# A nanobody against the transcription antitermination factor NusB

The starting design is a nanobody (VHH) of 126 residues that sits against a mostly helical surface of NusB, a transcription antitermination factor from Alphaproteobacteria. All structures and binding outcomes described here are computed predictions, not measurements.

Target sequence: MRSAARLYAVQALFQMEAAGVTVTRVTREFEDFRFGASIDGEELVEGDVTLFRTLMQDAVNNQAQIDQMTDRALVSKWPIARIDPTLRALFRAAGAEFMLKETPAKVVIVEFMDIASAFSADPKEPKFVNAVLDHMAREANPADFAE

Starting design: QVQLQESGGGLVQAGGSLRLSCAASGGTSRIKAMAWFRQAPGKAREFAAGILIRLGITDYEDSVKGRFTISRDNAKNTMYLQMNSLKPEDTAVYYCAAVDKPPINLSSSASGWKYWGKGTQVTVSS

Structure prediction before any mutation:
Amino acid sequence: MRSAARLYAVQALFQMEAAGVTVTRVTREFEDFRFGASIDGEELVEGDVTLFRTLMQDAVNNQAQIDQMTDRALVSKWPIARIDPTLRALFRAAGAEFMLKETPAKVVIVEFMDIASAFSADPKEPKFVNAVLDHMAREANPADFAE
Amino acid sequence: QVQLQESGGGLVQAGGSLRLSCAASGGTSRIKAMAWFRQAPGKAREFAAGILIRLGITDYEDSVKGRFTISRDNAKNTMYLQMNSLKPEDTAVYYCAAVDKPPINLSSSASGWKYWGKGTQVTVSS
Repeated sequence: MRSAARLYAVQALFQMEAAGVTVTRVTREFEDFRFGASIDGEELVEGDVTLFRTLMQDAVNNQAQIDQMTDRALVSKWPIARIDPTLRALFRAAGAEFMLKETPAKVVIVEFMDIASAFSADPKEPKFVNAVLDHMAREANPADFAE
Repeated sequence: QVQLQESGGGLVQAGGSLRLSCAASGGTSRIKAMAWFRQAPGKAREFAAGILIRLGITDYEDSVKGRFTISRDNAKNTMYLQMNSLKPEDTAVYYCAAVDKPPINLSSSASGWKYWGKGTQVTVSS
């Protein structure tokens, strides 16, 4: 299930920031200990591990670009440094996938919205997250929104 | 308020199996994650298994992976822990926990969990 790879990328990026560990170390830890688990009785496939690994590498390698893209989506409201660290990790993972351009941007939005909703107690937060993701997606993937 | 009630604990020989149940009631629609924690004598309460309700994604402590399976029946608001190949080291009080705003990493600590059951004793004899 591709949703697990995206969730694991959000979790790993959060842990990297919170604990100050390298991307190499946190990626290896998740590959070793998380990708062997069943999800709703389904085994994770190699494609899911590849997506996770790619998102981690690209989120770190392009962090400045992704953060600037996110700040443009936020700047009238909140700078990225002031938002919840979980949401910052989510936007970094999503930004990496938007730049990857392998999955249609609207599908990527839905997938990361499912993650945001799973961890949010406040129904206003998903609306905020959706607006930011939509802005980022349109900037990174204008062809997916062309008329 | 959310109330959690465990059942299914008991005495079992090593190598045996038990199935724990946790029935949730009282405003359960706000619960976003559930977990089993366990507390061995003289030790802290530690994460054993957890499930994100919306996503269905599970997490396990390393020592129980492959032996324990967490599941949930959404219609009954009941979480289960199937415990196979039990070892004496699995002897503990097992607690059901629930939370309305889950920590991003379910296994981080007990302090991130809001609602708790009273616990059920599991004893594994040699």

Numbering is sequential along each chain and follows no antibody scheme. In the binder's CDR2, L52 rests on target F119, L55 on target D114 and A118, and I57 on target A4 and L7. Binder R54 forms a salt bridge with target D114 and lies along S117 and A118, while binder D59 pairs with target R34. Framework K65 hydrogen-bonds to the backbone of target F33.

In CDR3, P102 meets target F119. Binder I104 sits among target V10, Q11, F14, T86 and F119, with a backbone hydrogen bond to Q11. Every substitution below is in the binder, and each trial is built on and compared with the best design so far.

## CDR2 at target R34

Trial 1 is the D59N variant. Predicted verdict: a greatly impaired binder. The binder's aspartate forms a salt bridge with target R34, and with asparagine there the nanobody cannot be placed reliably on the target. Asparagine is nearly the same size but neutral, which suggests that the negative charge is what matters. D59 stays.

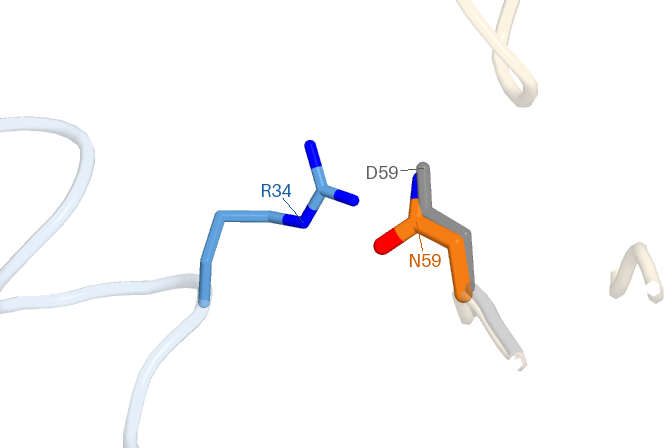
D59N beside target R34, with the variant laid onto the earlier design's pose, the old side chain in gray, the new one in orange and the target residue in blue. The close-ups each come from a single predicted structure, whose polar contacts are dashed; the text goes by what most predictions agree on, which may be fewer bonds.

## The hydrophobic contacts of CDR3 and CDR2

What N105F does, in trial 2, is boost predicted binding. The binder's asparagine only grazes target Q11, whereas phenylalanine lies against Q11, Q15 and F30. Next door, binder I104 gives up its contact with target T86. The likely benefit is that a nonpolar side chain covers surface that the small polar one leaves open. N105F is carried forward.

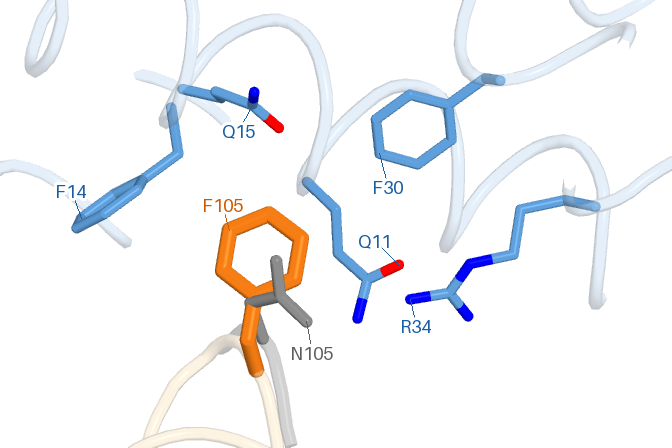
N105F with target Q11, F14, Q15, F30 and R34.

Under P103D, in trial 3, predicted binding to the target is far worse. Proline and aspartate both just brush target F119, and binder I104 even gains contact with target V10 and T86, so the contacts do not explain the drop. Proline restricts the backbone, and it may be holding CDR3 in a useful shape. P103 stays.

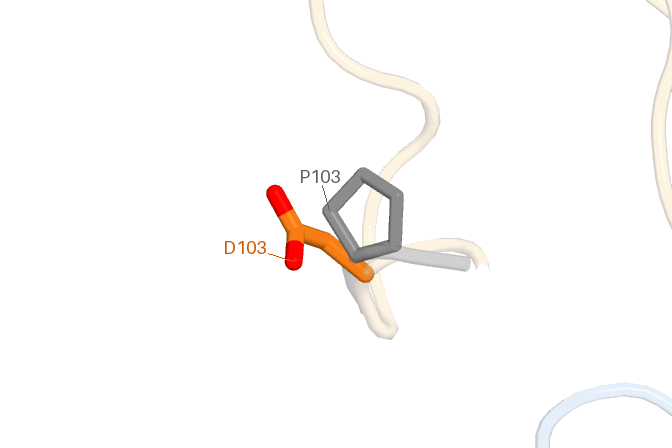
P103D, with no target residue near enough to draw.

Trial 4 evaluates L55V. Computed verdict: a large loss. In the best design so far, binder L55 rests on target D114, I115 and A118, and the valine variant has no dependable placement. Valine is shorter and branches next to the backbone, so it probably cannot reach across this target helix as leucine does. The substitution is dropped.

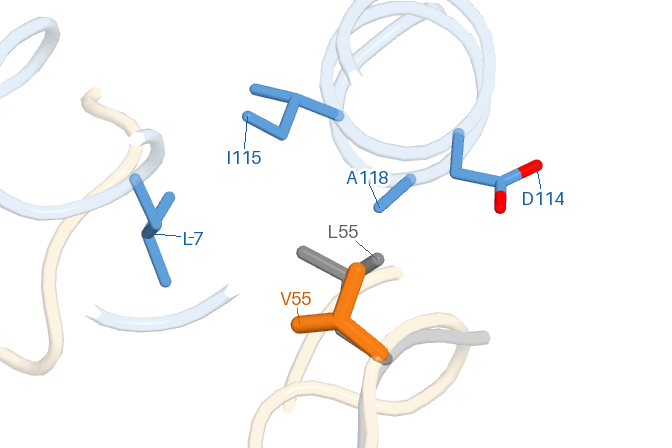
L55V with target L7, D114, I115 and A118.

Against the target, P103V in trial 5 makes for a far worse predicted binder. The proline has only a glancing contact with target F119, yet with valine the complex takes no trustworthy arrangement. Because valine is uncharged, the aspartate's charge is unlikely to be the whole story of trial 3, and loss of the proline ring would fit both results. Proline is retained.

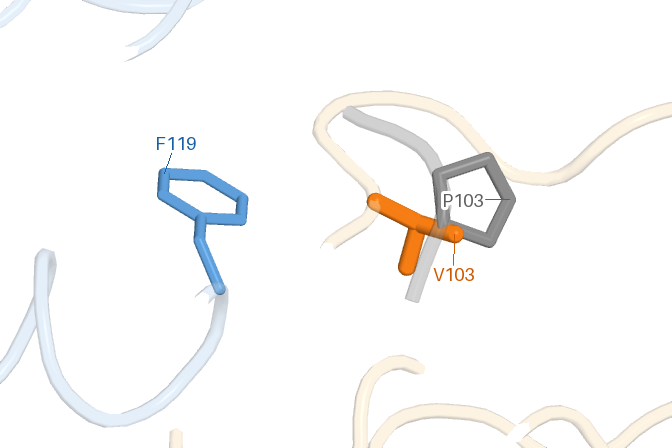
P103V with target F119.

## Around target residues 114 to 121

Trial 6 is the D100Y variant. Predicted verdict: an improved binder. Before and after, this CDR3 position only skims target S120 and A121, so no new contact accounts for the gain. Removing a charge from the edge of the interface may help, or tyrosine may steady the loop, but both ideas are conjecture. D100Y joins N105F in the best design so far.

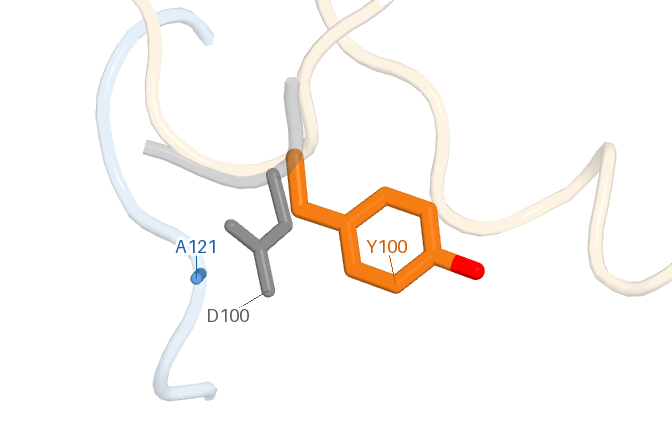
D100Y with target A121.

What L52I, L55H and P102T do together, in trial 7, is sharply reduce predicted binding. Beforehand, binder L52 and P102 both lean on target F119, and binder L55 covers target D114, I115 and A118. Afterward, the nanobody's position is uncertain. Changing the branching at 52 and adding polar groups at 55 and 102 could each disturb this largely nonpolar patch, but their effects cannot be separated here. None is kept.

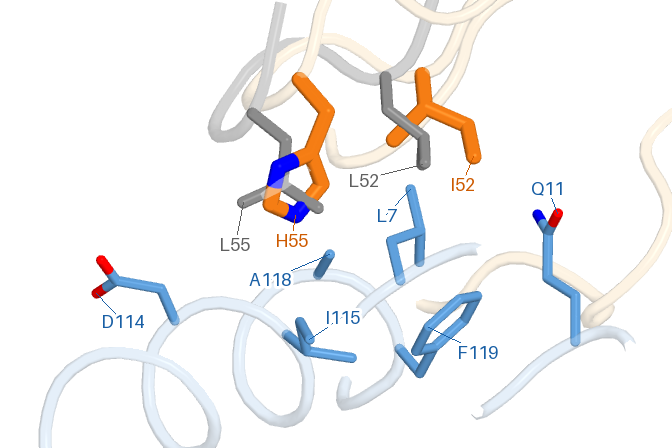
L55H and L52I with target L7, Q11, D114, I115, A118 and F119.

## The polar contacts of CDR2 and CDR1

Under D59W, in trial 8, modelled binding is far worse. The salt bridge with target R34 disappears, the tryptophan finds no lasting contact, and binder K65 loses its hydrogen bond to the backbone of target F33. Binder K32, K101 and I104 gain contacts with target A118, A121 and V10 respectively, without making up the difference. An aromatic ring can stack on arginine, but this site appears to favor a carboxylate. D59 stays.

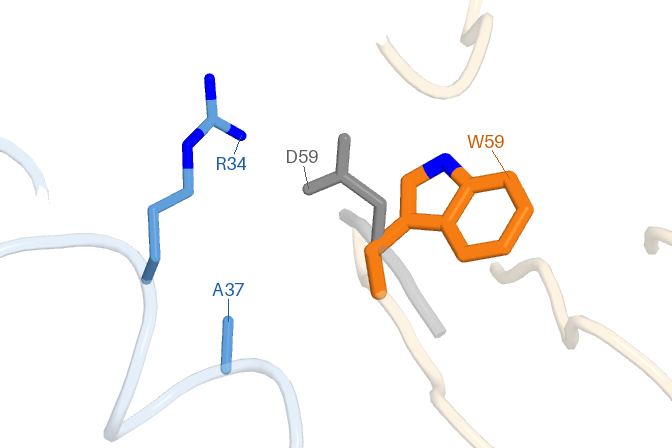
D59W with target R34 and A37.

Trial 9 evaluates K32Q, in CDR1. Predicted verdict: a large loss. In the best design so far, the lysine hydrogen-bonds to the backbone of target S120. Glutamine keeps that bond, adds one to the backbone of target S117 and touches A118, so the contacts alone would suggest a gain. One possible explanation is that lysine's positive charge suits the exposed carbonyls at the end of this target helix. K32 is retained.

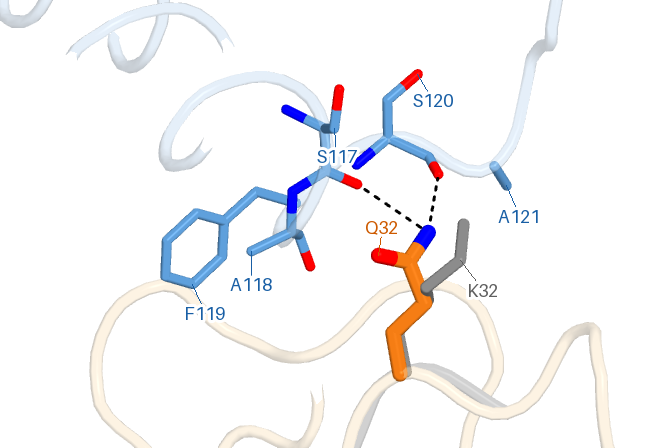
K32Q with target S117, A118, F119, S120 and A121.

## CDR2 and CDR3 along the helix bearing target F119

Against the target, P102M in trial 10 makes for a worse predicted binder. Proline contacts target F119, while methionine contacts both A118 and F119 and forms a backbone-to-backbone hydrogen bond with A118. Meanwhile binder K32 gains a hydrogen bond to the backbone of target S117, and binder K101 settles against target F119.

CDR2 loses ground, however: L52 comes off target F119, and R54 comes off target S117 and A118. Replacing proline frees a backbone NH and loosens the loop, which may let CDR3 engage at the expense of CDR2. P102 stays.

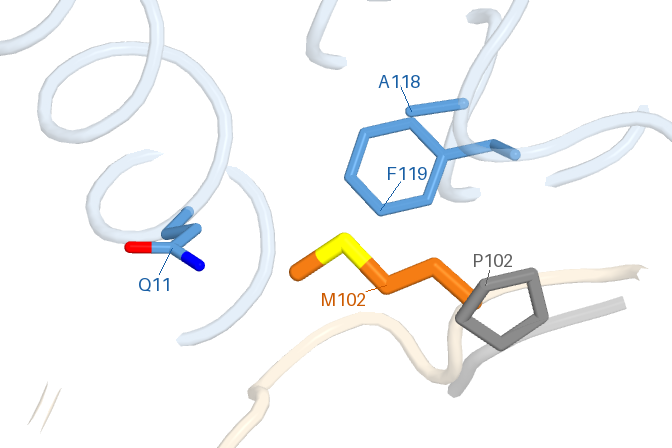
P102M with target Q11, A118 and F119.

Trial 11 is the P103Y variant. Computed verdict: a severely impaired binder. The proline's faint contact with target F119 gives way to a complex with no reliable geometry. A large aromatic side chain serves no better than aspartate or valine, which again points to a role for proline in shaping the loop. The substitution is dropped.

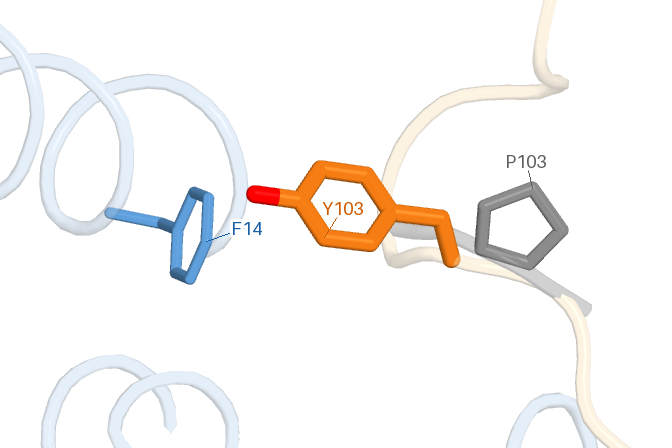
P103Y with target F14.

What R54W does, in trial 12, is greatly reduce predicted binding. The binder's arginine lies along target D114, S117 and A118 and forms a salt bridge with that aspartate. With tryptophan, no convincing bound arrangement emerges. Arginine supplies both a flexible chain for packing and a positive tip, and a rigid, neutral ring system probably cannot replace that combination. R54 stays.

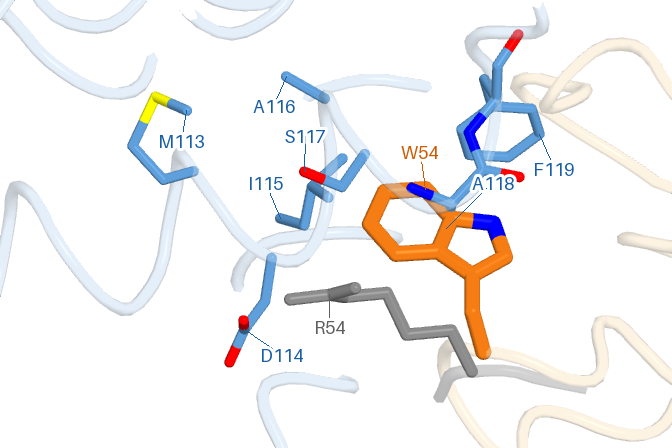
R54W, with the variant laid onto the earlier design's pose, beside target residues M113 through F119.

Under L52I, D59V and P102V, combined in trial 13, predicted binding is far worse. Binder I52 leaves target F119 and only grazes L7 and A118. Binder V59 loses the salt bridge with target R34 and has no stable partner. Binder V102 keeps target F119 and adds packing and a backbone-to-backbone hydrogen bond with A118.

The wider changes resemble those of P102M. Binder K32 gains a hydrogen bond to the backbone of target S117 and binder K101 meets target F119, while binder R54 slips off target S117 and A118 and binder L55 also leaves A118. The missing salt bridge is a plausible contributor, given the earlier D59 trials, but this trial isolates no cause. All three substitutions are dropped.

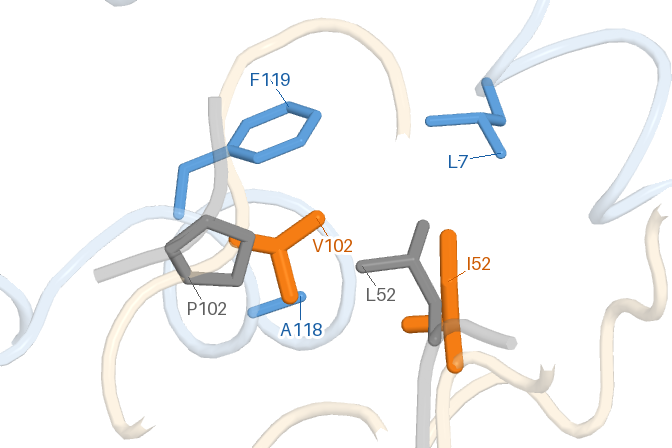
P102V and L52I with target L7, A118 and F119.

Trial 14 evaluates P103L. Predicted verdict: a large loss. Where proline lightly touches target F119, leucine leaves the nanobody without a well-defined placement. Acidic, aromatic and aliphatic replacements have now all fared badly, so the backbone constraint seems more important here than side-chain contact. P103 is retained.

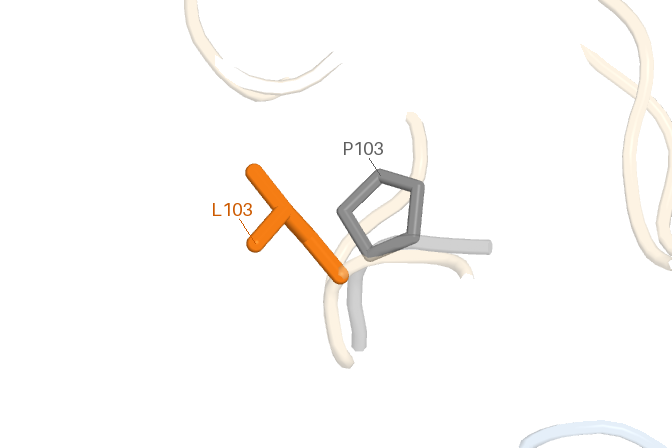
P103L, with no target residue close enough to be shown.

## Loop positions outside the contact surface

Against the target, G56R, S107G and K114D together make for a better predicted binder in trial 15. None of these binder positions, 56 in CDR2 or 107 and 114 in CDR3, holds a persistent target contact before or after. Elsewhere, binder K32 gains a hydrogen bond to the backbone of target S117, but that bond also appears in weaker variants and is not enough to explain the result. An indirect effect on loop shape or charge distribution is possible, and no single substitution can take the credit. All three are carried forward.

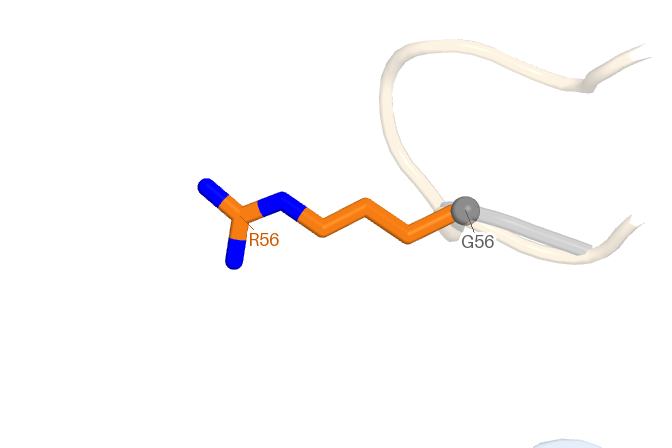
G56R, with no target residue within drawing range.

## Side-chain packing at target I115 and F30

Trial 16 is the L55V variant, now made on the updated design. Predicted verdict: an impaired binder. The penalty is smaller than in trial 4, and this time the nanobody has an interpretable placement. Valine keeps target D114 and A118 but loses the leucine's contact with I115, supporting the idea that reach matters here. L55 stays.

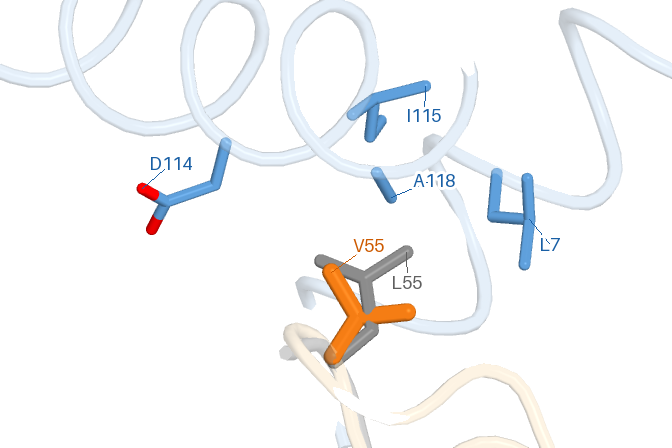
L55V beside target L7, D114, I115 and A118.

What F105L does, in trial 17, is leave predicted binding about as it was. In the best design so far, the phenylalanine covers target Q11, F14, Q15 and F30, whereas leucine reaches only Q11 and F14. Elsewhere, binder D62 meets target F33, binder K101 forms a salt bridge with target E125, and binder I104 picks up target V10, while binder R54 loses its packing against target S117 and A118. These changes may offset one another, and an aromatic ring does not appear essential. With no clear gain, F105 stays.

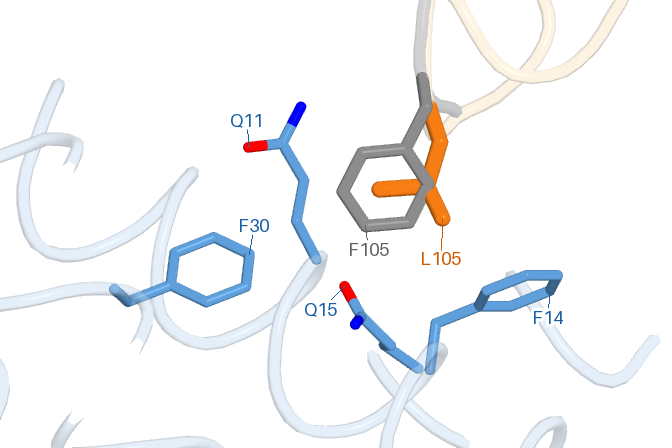
F105L with target Q11, F14, Q15 and F30.

## The whole interface

The best design overall is that of trial 15, carrying G56R, D100Y, N105F, S107G and K114D. It is predicted to bind far better than the starting design, and its interface is modelled with confidence.

Final design: QVQLQESGGGLVQAGGSLRLSCAASGGTSRIKAMAWFRQAPGKAREFAAGILIRLRITDYEDSVKGRFTISRDNAKNTMYLQMNSLKPEDTAVYYCAAVYKPPIFLGSSASGWDYWGKGTQVTVSS

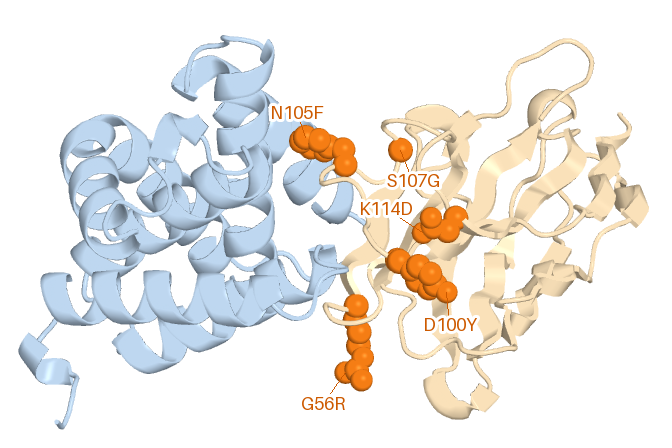
The whole final complex, with the target in pale blue, the binder in pale orange and the side chains that differ from the start as orange spheres.

For this target, the predictions favor nonpolar packing supported by well-placed charges. Binder L52, P102 and I104 gather around target F119, binder I57 covers target A4 and L7, and leucine at 55 has the length to reach target I115. Position 105 favors a sizeable hydrophobic side chain near target Q11 and F14, with phenylalanine and leucine about equal. The favored charges are aspartate at 59 opposite target R34, arginine at 54 opposite target D114, and lysine at 32 beside the backbone of target S117 and S120. Tyrosine at 100 and the combined substitutions at 56, 107 and 114 also help, for reasons the contacts leave open.

The predictions argue against neutralizing binder positions 32, 54 or 59, shortening L55, or replacing the prolines at 102 and 103, even though P103 hardly meets the target. They also caution against judging a substitution by its added contacts, since variants that gain contacts while giving up one of these charges or prolines still come out worse.